Researcher: The target is a bacterial anti-sigma factor antagonist: MEIITREQNSLQIISLKGRLDASTAPQLQTNFEGNIVLGNRFFILNCQGVDYVSSGGLRVLLIMTKKVRALAGGLVLSNLHPFVEDLLTMAGFNKVIPTVASEEEAINLLTKGETK

The starting antibody Fv is: VH: DVQLQESGPSLVKPSQTLSLTCSVTGDSVSDDFWSWIRKFPGNRLEYMGFVSPGGGTIYNPSLKSRISITRDTSKNQYYLDLNSVTTEDTATYYCANFNLDYWGQGTLVTVSA VL: DIVLTQSPATLSVTPGNSVSLSCRASQSVGSGLHWYQQKSHESPRLLIKYASQSVSGIPSRFSGSGSGTDFTLSINSVETEDFGMYFCQQDQSIIVTFGGGTKLEIK

Modelled complex:
Amino acid sequence: MEIITREQNSLQIISLKGRLDASTAPQLQTNFEGNIVLGNRFFILNCQGVDYVSSGGLRVLLIMTKKVRALAGGLVLSNLHPFVEDLLTMAGFNKVIPTVASEEEAINLLTKGETK
Amino acid sequence: DVQLQESGPSLVKPSQTLSLTCSVTGDSVSDDFWSWIRKFPGNRLEYMGFVSPGGGTIYNPSLKSRISITRDTSKNQYYLDLNSVTTEDTATYYCANFNLDYWGQGTLVTVSA
Amino acid sequence: DIVLTQSPATLSVTPGNSVSLSCRASQSVGSGLHWYQQKSHESPRLLIKYASQSVSGIPSRFSGSGSGTDFTLSINSVETEDFGMYFCQQDQSIIVTFGGGTKLEIK
């Protein structure tokens, strides 16, 4: 499972390749917590490489969402495969985490909120 | 601190609907995902399902559409309805958050004629 | 369904001794295996998350190991407060499952 992090406009873009499941959820959570310690508060999770999400994956997404909300930050999911997007919608995660089609849209969403 | 408390009848007759309430304090029902779990005699635990902040649900297929989990955000409560119960539904019922790190104390429901 | 098999079903131990509890999954769950303690008349309490990660407020005598299908909960120097039921739980599937439990009792 690959996690690649890069910074753009003070946003942390975390790209995942593989499954967001029990084998990858701890890696994502550790990466996220390290970013929080460094003072980062705005995240884009690029899911182009994600083809499965388990309940363990959903739990990490919820932990991340609650943490950024508590710090007045933001988290956006981008580039979801259709059937992963359907799962997130059925589970109701689309009501708590913004989802957009592309990184560009995610950047615009987070920077427009910041300028206000 | 999140606290959860189950309430409802302790005795239900076969073929009736088992209805339980979970009262939540220290967090908003509209801000999290909320679960029901049961423990049968003999200590077998079964995850029953959850309700999302938007009201969407996912249920254990073993319950065959007998289950409904709902919420009332104005009362900060969520609910379990289990239809057409049999004696095999006798269990201790727990409410819990999605991450399963906050649990209610549990309520024993006996299904008996 | 992912079946979790815990062994032994009952474990008798003298306080001060160390024990290991086993959980075996019917298929790989990676590191998505969690351990709970349930004492008499109490709700389950999370002890170990993701096979080996500590949980705030849990004594350091509890530790976990394993990955894939074979997992162990270890309790170093068992204390009298540790007696009760222990469950493993997996979250690789959307509907999580629990093991059948191990009862830890005084010898």

How does it sit?

Modeller: Numbering runs sequentially along each chain; H: and L: mark the antibody's heavy and light chains, and unprefixed residues are the target's. H:F33 and H:F98 cover a hydrophobic patch around L62 and F93, while H:D27 and H:D32 form salt bridges with K66. CDR-L3 hydrogen-bonds along S54, S55 and G56. All structures and outcomes here are model predictions, with no experimental test behind them.

Researcher: The first trial is H:G56N, in CDR-H2, where the glycine only grazes M90. What happens?

Modeller: It is predicted to improve binding and becomes the baseline, the best design so far. The asparagine hydrogen-bonds to the backbone of T89 and M90 and rests against A91 and G92. Its amide probably satisfies exposed carbonyls at this helix end.

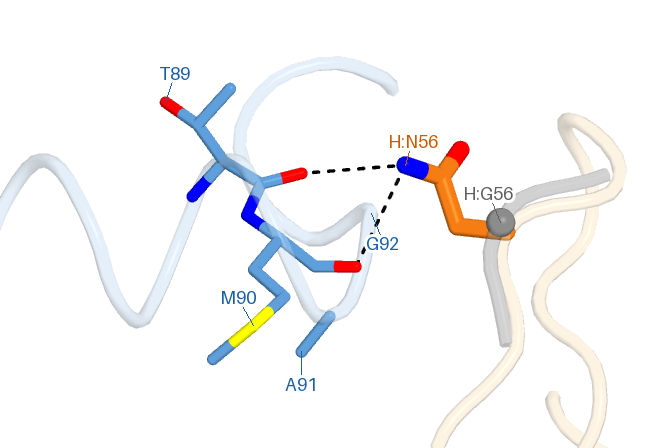
H:G56N beside T89, M90, A91 and G92, with the old side chain gray, the new one orange and target residues blue. These views use one predicted model apiece and draw its polar contacts as dashes; the text follows the consensus of the predictions, so the two can differ.

Researcher: What about H:L100K/L:G32Q? The leucine brushes R59, and the glycine shares a backbone hydrogen bond with A22.

Modeller: The pair is predicted to diminish binding sharply, so the baseline stays. No reliable pose emerges. Lysine might repel R59, or glutamine might crowd the backbone contact.

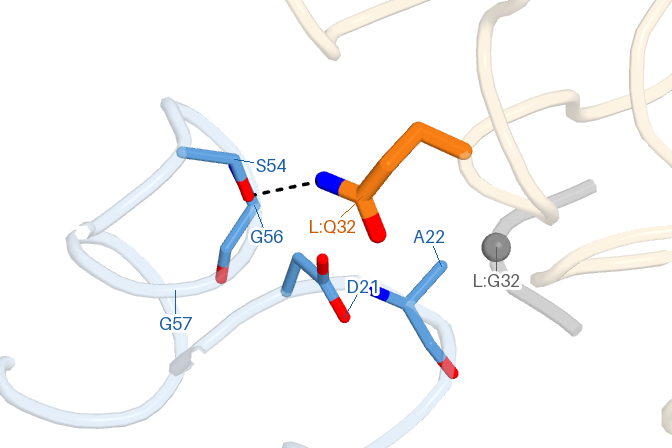
L:G32Q with D21, A22, S54, G56 and G57.

Researcher: H:D27 pairs with K66, and H:F50 lies against A91. How does H:D27S/H:F50V fare?

Modeller: It is expected to hurt badly, and the complex cannot be placed with confidence. Removing a charge and shrinking a hydrophobic side chain could each be responsible.

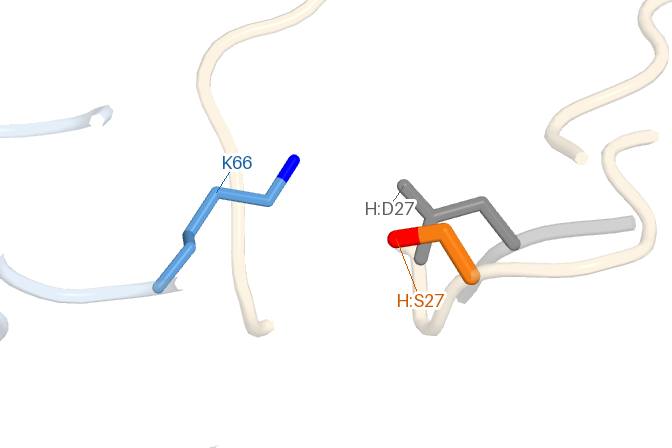
H:D27S with K66.

Researcher: And H:F33Y/L:G32L? The phenylalanine touches L62, G92, F93 and V96; the glycine bonds to A22's backbone.

Modeller: This is predicted to impair binding severely, leaving no dependable pose. A hydroxyl may suit the nonpolar patch poorly. Both substitutions at L:G32 accompany such a result, suggesting little room there, though neither is made alone.

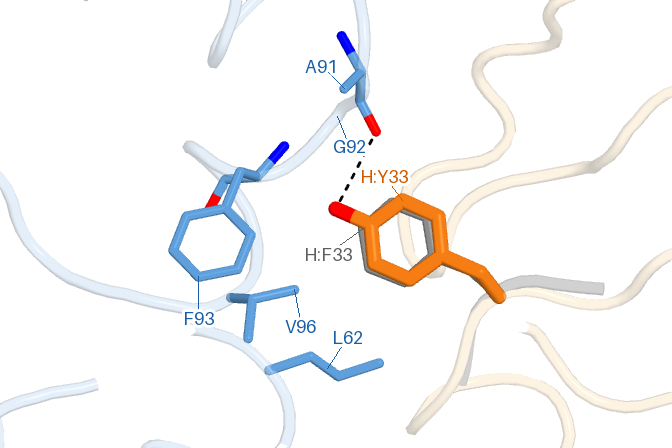
H:F33Y with L62, A91, G92, F93 and V96.

Researcher: Next is L:G30T/L:Q92E. The glycine skims S23, while the glutamine contacts and hydrogen-bonds with D21 and A22, and its backbone bonds to Y52.

Modeller: Together they are predicted to boost binding, and both join the baseline. L:T30 rests on D21. L:E92 forms a salt bridge with R19 and adds a hydrogen bond to Y52. These gains plausibly outweigh its proximity to negative D21 and the loss of the L:S31–A22 and L:I94–L87 contacts.

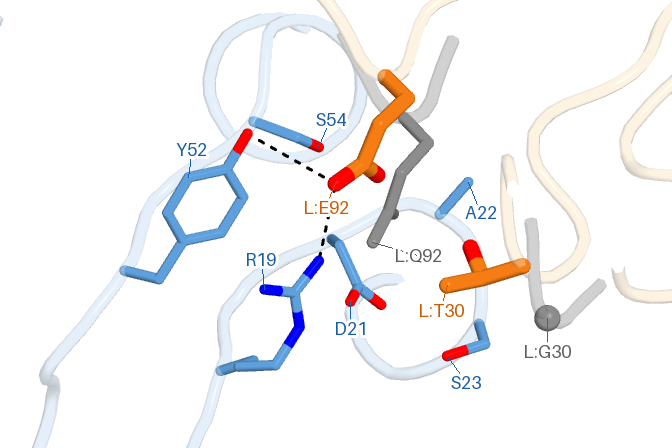
L:Q92E and L:G30T with R19, D21, A22, S23, Y52 and S54.

Researcher: Consider H:F98Y/L:V96F. In CDR-H3, H:F98 sits against L58, R59, L62 and F93, its backbone bonding to R59. The valine scarcely reaches S55 and R59.

Modeller: That is expected to hurt. L:F96 meets S55 and R59, and new hydrogen bonds appear nearby, but H:Y98 gives up L58 and the backbone bond. The added bulk may displace the ring.

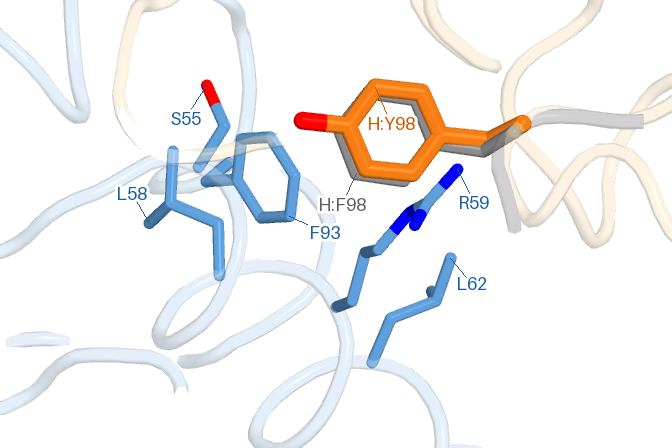
H:F98Y with S55, L58, R59, L62 and F93.

Researcher: What of H:P53L/H:N56V? The proline touches V96; the asparagine touches G92 and hydrogen-bonds to T89, M90 and K95.

Modeller: The combination is predicted to diminish binding. Leucine reaches L62 as well as V96, but valine keeps only G92, its side chain unable to hydrogen-bond. H:F33 and H:F50 also lose packing. This fits the earlier benefit of asparagine, though losing proline may contribute.

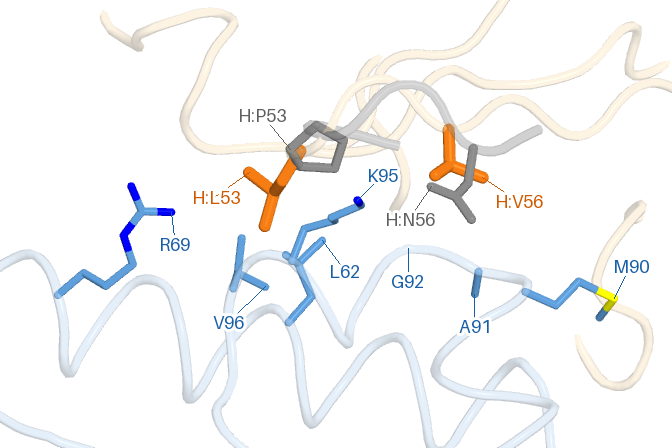
H:N56V and H:P53L with L62, R69, M90, A91, G92, K95 and V96.

Researcher: H:D32 forms a salt bridge with K66, and L:T30 rests on D21. What does H:D32E/L:T30S do?

Modeller: Though conservative, it is predicted to impair binding. Glutamate keeps the bridge, but serine hardly reaches D21 or S23, and H:F98 loses L62. Threonine's methyl group may supply useful packing.

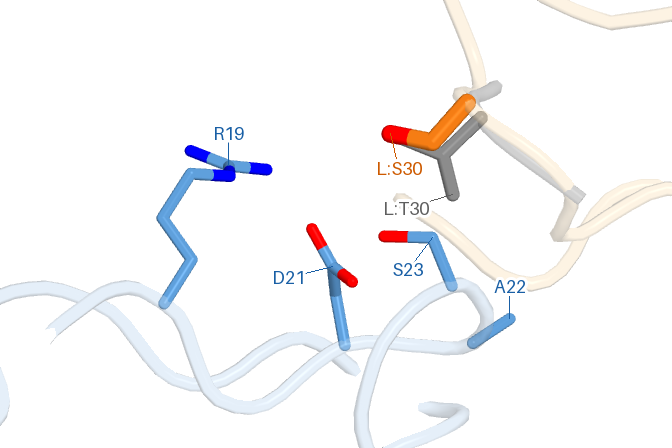
L:T30S with R19, D21, A22 and S23.

Researcher: How about H:F98M/L:S31I, replacing the ring on L58, R59, L62 and F93, and a serine against S23?

Modeller: It is expected to hurt a great deal. Isoleucine adds contact with A22, but methionine retains just L58 and the backbone bond to R59. A flexible chain probably cannot cover the patch as a broad ring does.

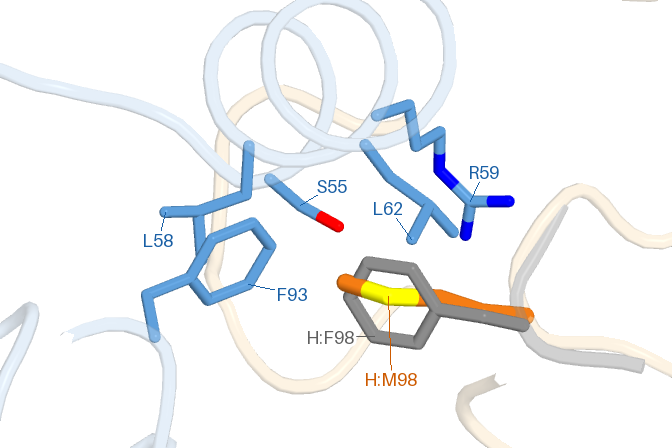
H:F98M with S55, L58, R59, L62 and F93.

Researcher: Then H:P53K/L:I94V? The proline meets V96, and in this baseline the isoleucine only brushes S55, L58 and L87.

Modeller: These are predicted to diminish binding. Valine remains marginal, while lysine keeps V96 but brings positive charge near R69. Repulsion is plausible, yet the leucine variant also fell behind, so proline's shaping of the loop may matter.

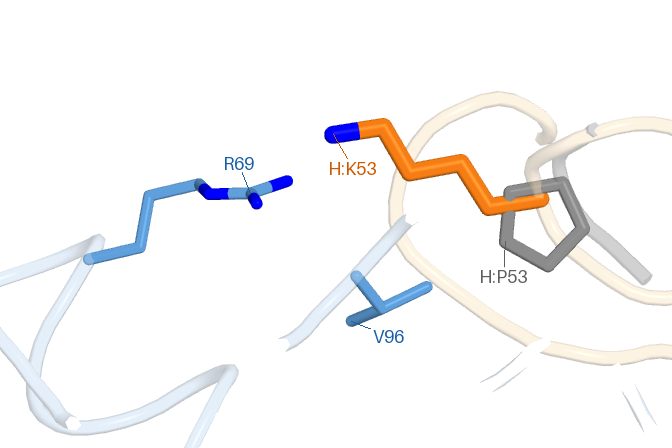
H:P53K with R69 and V96.

Researcher: In H:N99M/L:T30E, the asparagine being replaced lies against R59 and the threonine against D21. What follows?

Modeller: The pair is expected to hurt. Methionine keeps R59 and reaches I63, but glutamate, touching S23, sits near the like charge of D21. H:F33 and H:S52 slip off G92, and L:E92 loses a bond to Y52. Repulsion may offset the new packing.

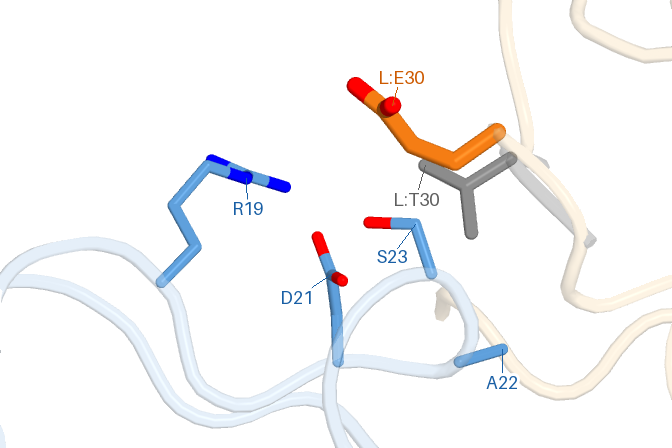
L:T30E with R19, D21, A22 and S23.

Researcher: What happens with H:D31R/H:F98P? The aspartate is just within reach of K66 and R69, and the phenylalanine spans L58, R59, L62 and F93.

Modeller: This is predicted to impair binding greatly. Proline keeps only L62 and the backbone bond to R59, and H:F33 loses G92 and V96. Arginine makes little contact and puts positive charge beside K66. Both changes look unfavorable.

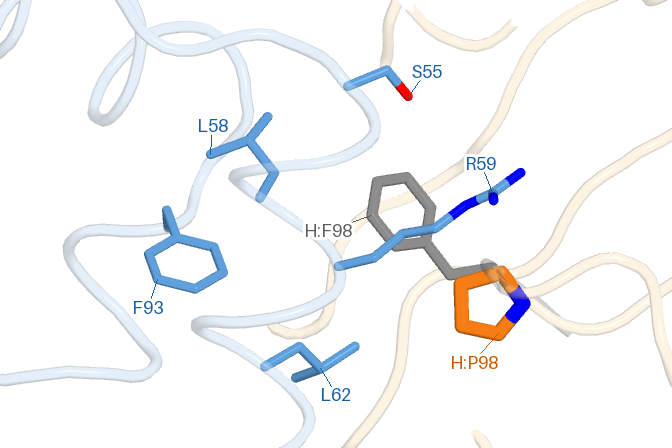
H:F98P with S55, L58, R59, L62 and F93.

Researcher: Take H:F98Q/L:D91E. The same ring is replaced, along with an aspartate that touches G56 and bonds backbone to backbone with S55 and G56.

Modeller: They are predicted to diminish binding heavily. Glutamate gains a salt bridge with R59 but drops the G56 hydrogen bond. Glutamine makes only glancing contacts, and the H:D32–K66 bridge disappears. The new charge pair apparently cannot repay these losses.

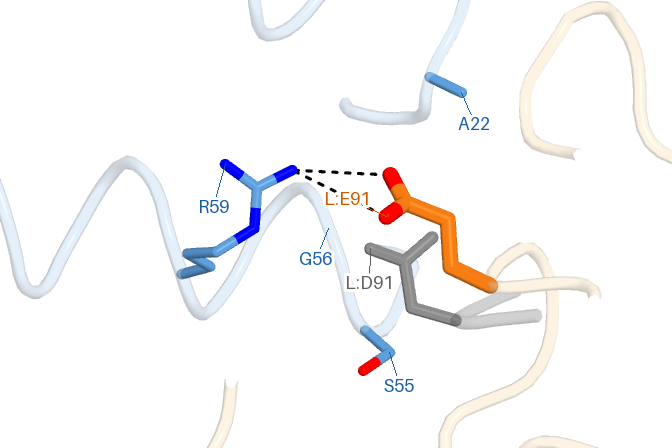
L:D91E with A22, S55, G56 and R59.

Researcher: And H:I58F/H:F98D? The isoleucine covers M90 and A91; the phenylalanine lies across the L62 patch and R59.

Modeller: It is expected to hurt severely, with no trustworthy pose. Even near R59, aspartate would probably be costly to bury among hydrophobic residues, and the larger ring at H:58 might clash.

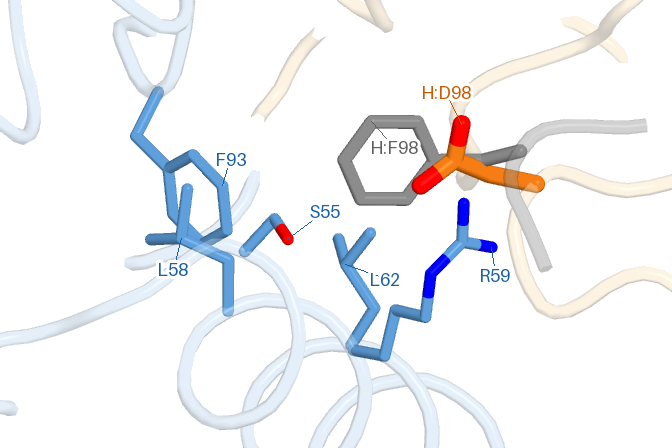
H:F98D with S55, L58, R59, L62 and F93.

Researcher: What about L:D91N/L:E92T? The aspartate's backbone holds S55 and G56, while the glutamate bonds with R19 and Y52 near D21.

Modeller: That is predicted to impair binding drastically, and the pose becomes uncertain. Both negative charges leave CDR-L3, so weaker attraction to R19 and R59 is a possible cause.

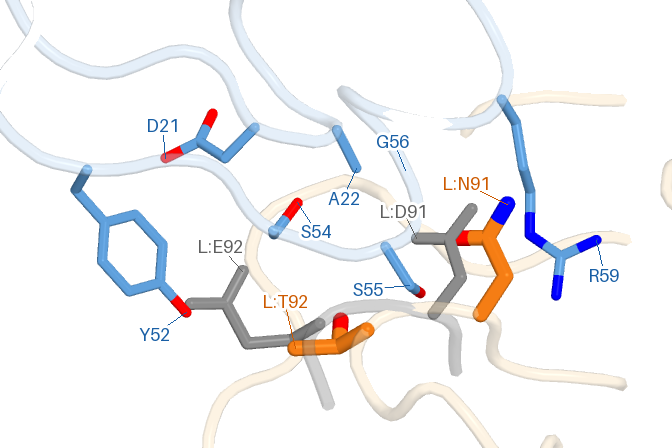
L:D91N and L:E92T with D21, A22, Y52, S54, S55, G56 and R59.

Researcher: H:F50M/H:F98Q replaces the ring on A91 and the ring across L58, R59, L62 and F93. How does it fare?

Modeller: It is expected to hurt substantially. Methionine finds no stable contact, glutamine touches only R59, and H:F33 loses G92 and V96. The aromatic residues may support one another's placement.

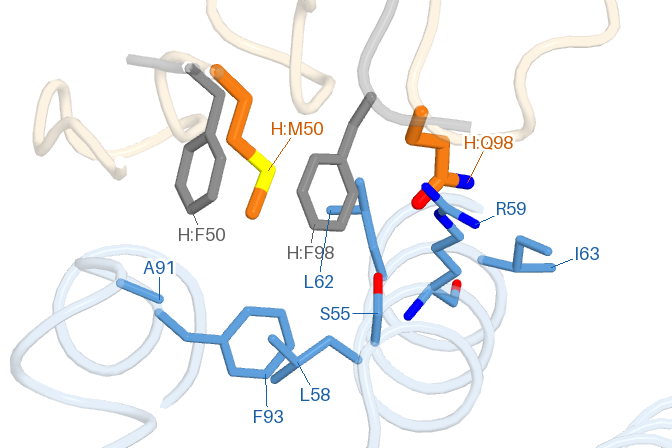
H:F98Q and H:F50M with S55, L58, R59, L62, I63, A91 and F93.

Researcher: What does H:G54K/L:Q89E do? The glycine grazes K95, and the glutamine has no lasting target contact.

Modeller: The pair is predicted to improve binding and enters the baseline. L:E89 forms a salt bridge with R59, while H:K54 lies against K95, presumably through its hydrocarbon stem. L:S31 regains its bond to A22, although H:F98 loses its backbone bond to R59. The bridge is a likely contributor, but neither substitution is isolated.

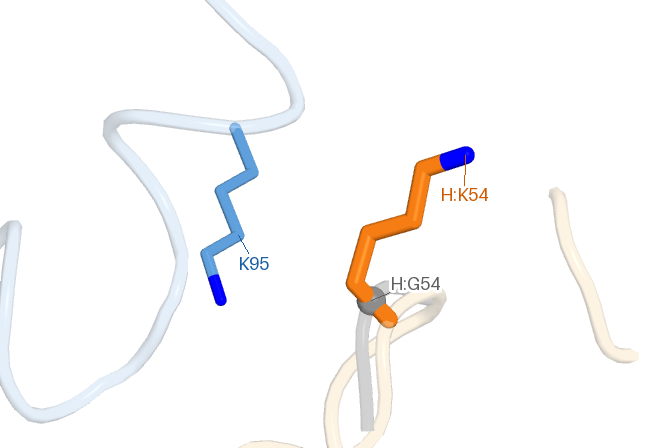
H:G54K with K95.

Researcher: And H:F33W/L:I94S? The phenylalanine touches L62, G92, F93 and V96. The isoleucine now rests on S54 and L87, its backbone bonding to S55.

Modeller: This is predicted to diminish binding markedly. Tryptophan trades G92 for a hydrogen bond to A91's backbone, while H:F98 loses F93 and H:N56 loses A91. Serine keeps only the backbone bond. The bigger ring may crowd its neighbors as the smaller residue uncovers L87.

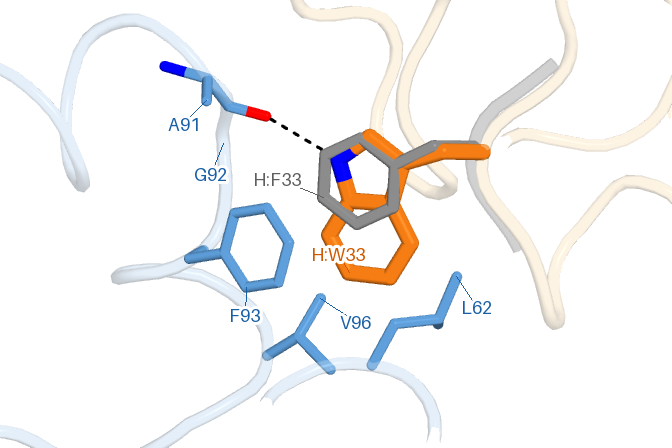
H:F33W with L62, A91, G92, F93 and V96.

Researcher: Which design is best overall?

Modeller: The one carrying H:G54K/H:G56N/L:G30T/L:Q89E/L:Q92E. It is predicted to bind far better than the start, with a confidently modelled interface: VH: DVQLQESGPSLVKPSQTLSLTCSVTGDSVSDDFWSWIRKFPGNRLEYMGFVSPKGNTIYNPSLKSRISITRDTSKNQYYLDLNSVTTEDTATYYCANFNLDYWGQGTLVTVSA VL: DIVLTQSPATLSVTPGNSVSLSCRASQSVTSGLHWYQQKSHESPRLLIKYASQSVSGIPSRFSGSGSGTDFTLSINSVETEDFGMYFCEQDESIIVTFGGGTKLEIK

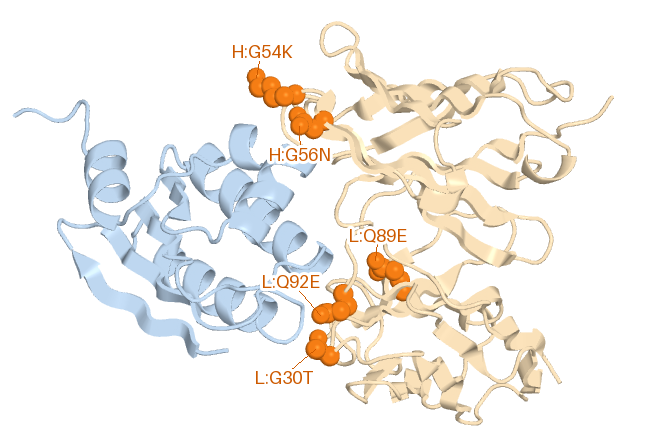
The whole final complex, with the target pale blue, the binder pale orange and side chains that differ from the start as orange spheres.

Researcher: What does this target want from a binder?

Modeller: The predictions favor phenylalanines at H:33 and H:98 over the patch formed by L58, L62, F93 and V96, flanked by hydrophobic H:F50, H:P53, H:I58 and L:I94. Around it, they favor acidic residues facing the target's basic ones: H:D27 and H:D32 at K66, H:D31 at R69, L:E89 and L:D91 at R59, and L:E92 at R19. They also favor asparagine at H:56 for the helix end near T89, a small neutral threonine at L:30, and intact CDR-L3 backbone bonds along S54 to G56.

They disfavor replacing the central rings, even with other aromatics, adding bulk at L:32, stripping CDR-L3 of its acids, and placing an acid at L:30 near D21 or a base near K66 and R69. Only H:G56N is assessed alone, so the other preferences are inferences from paired substitutions and modelled contacts.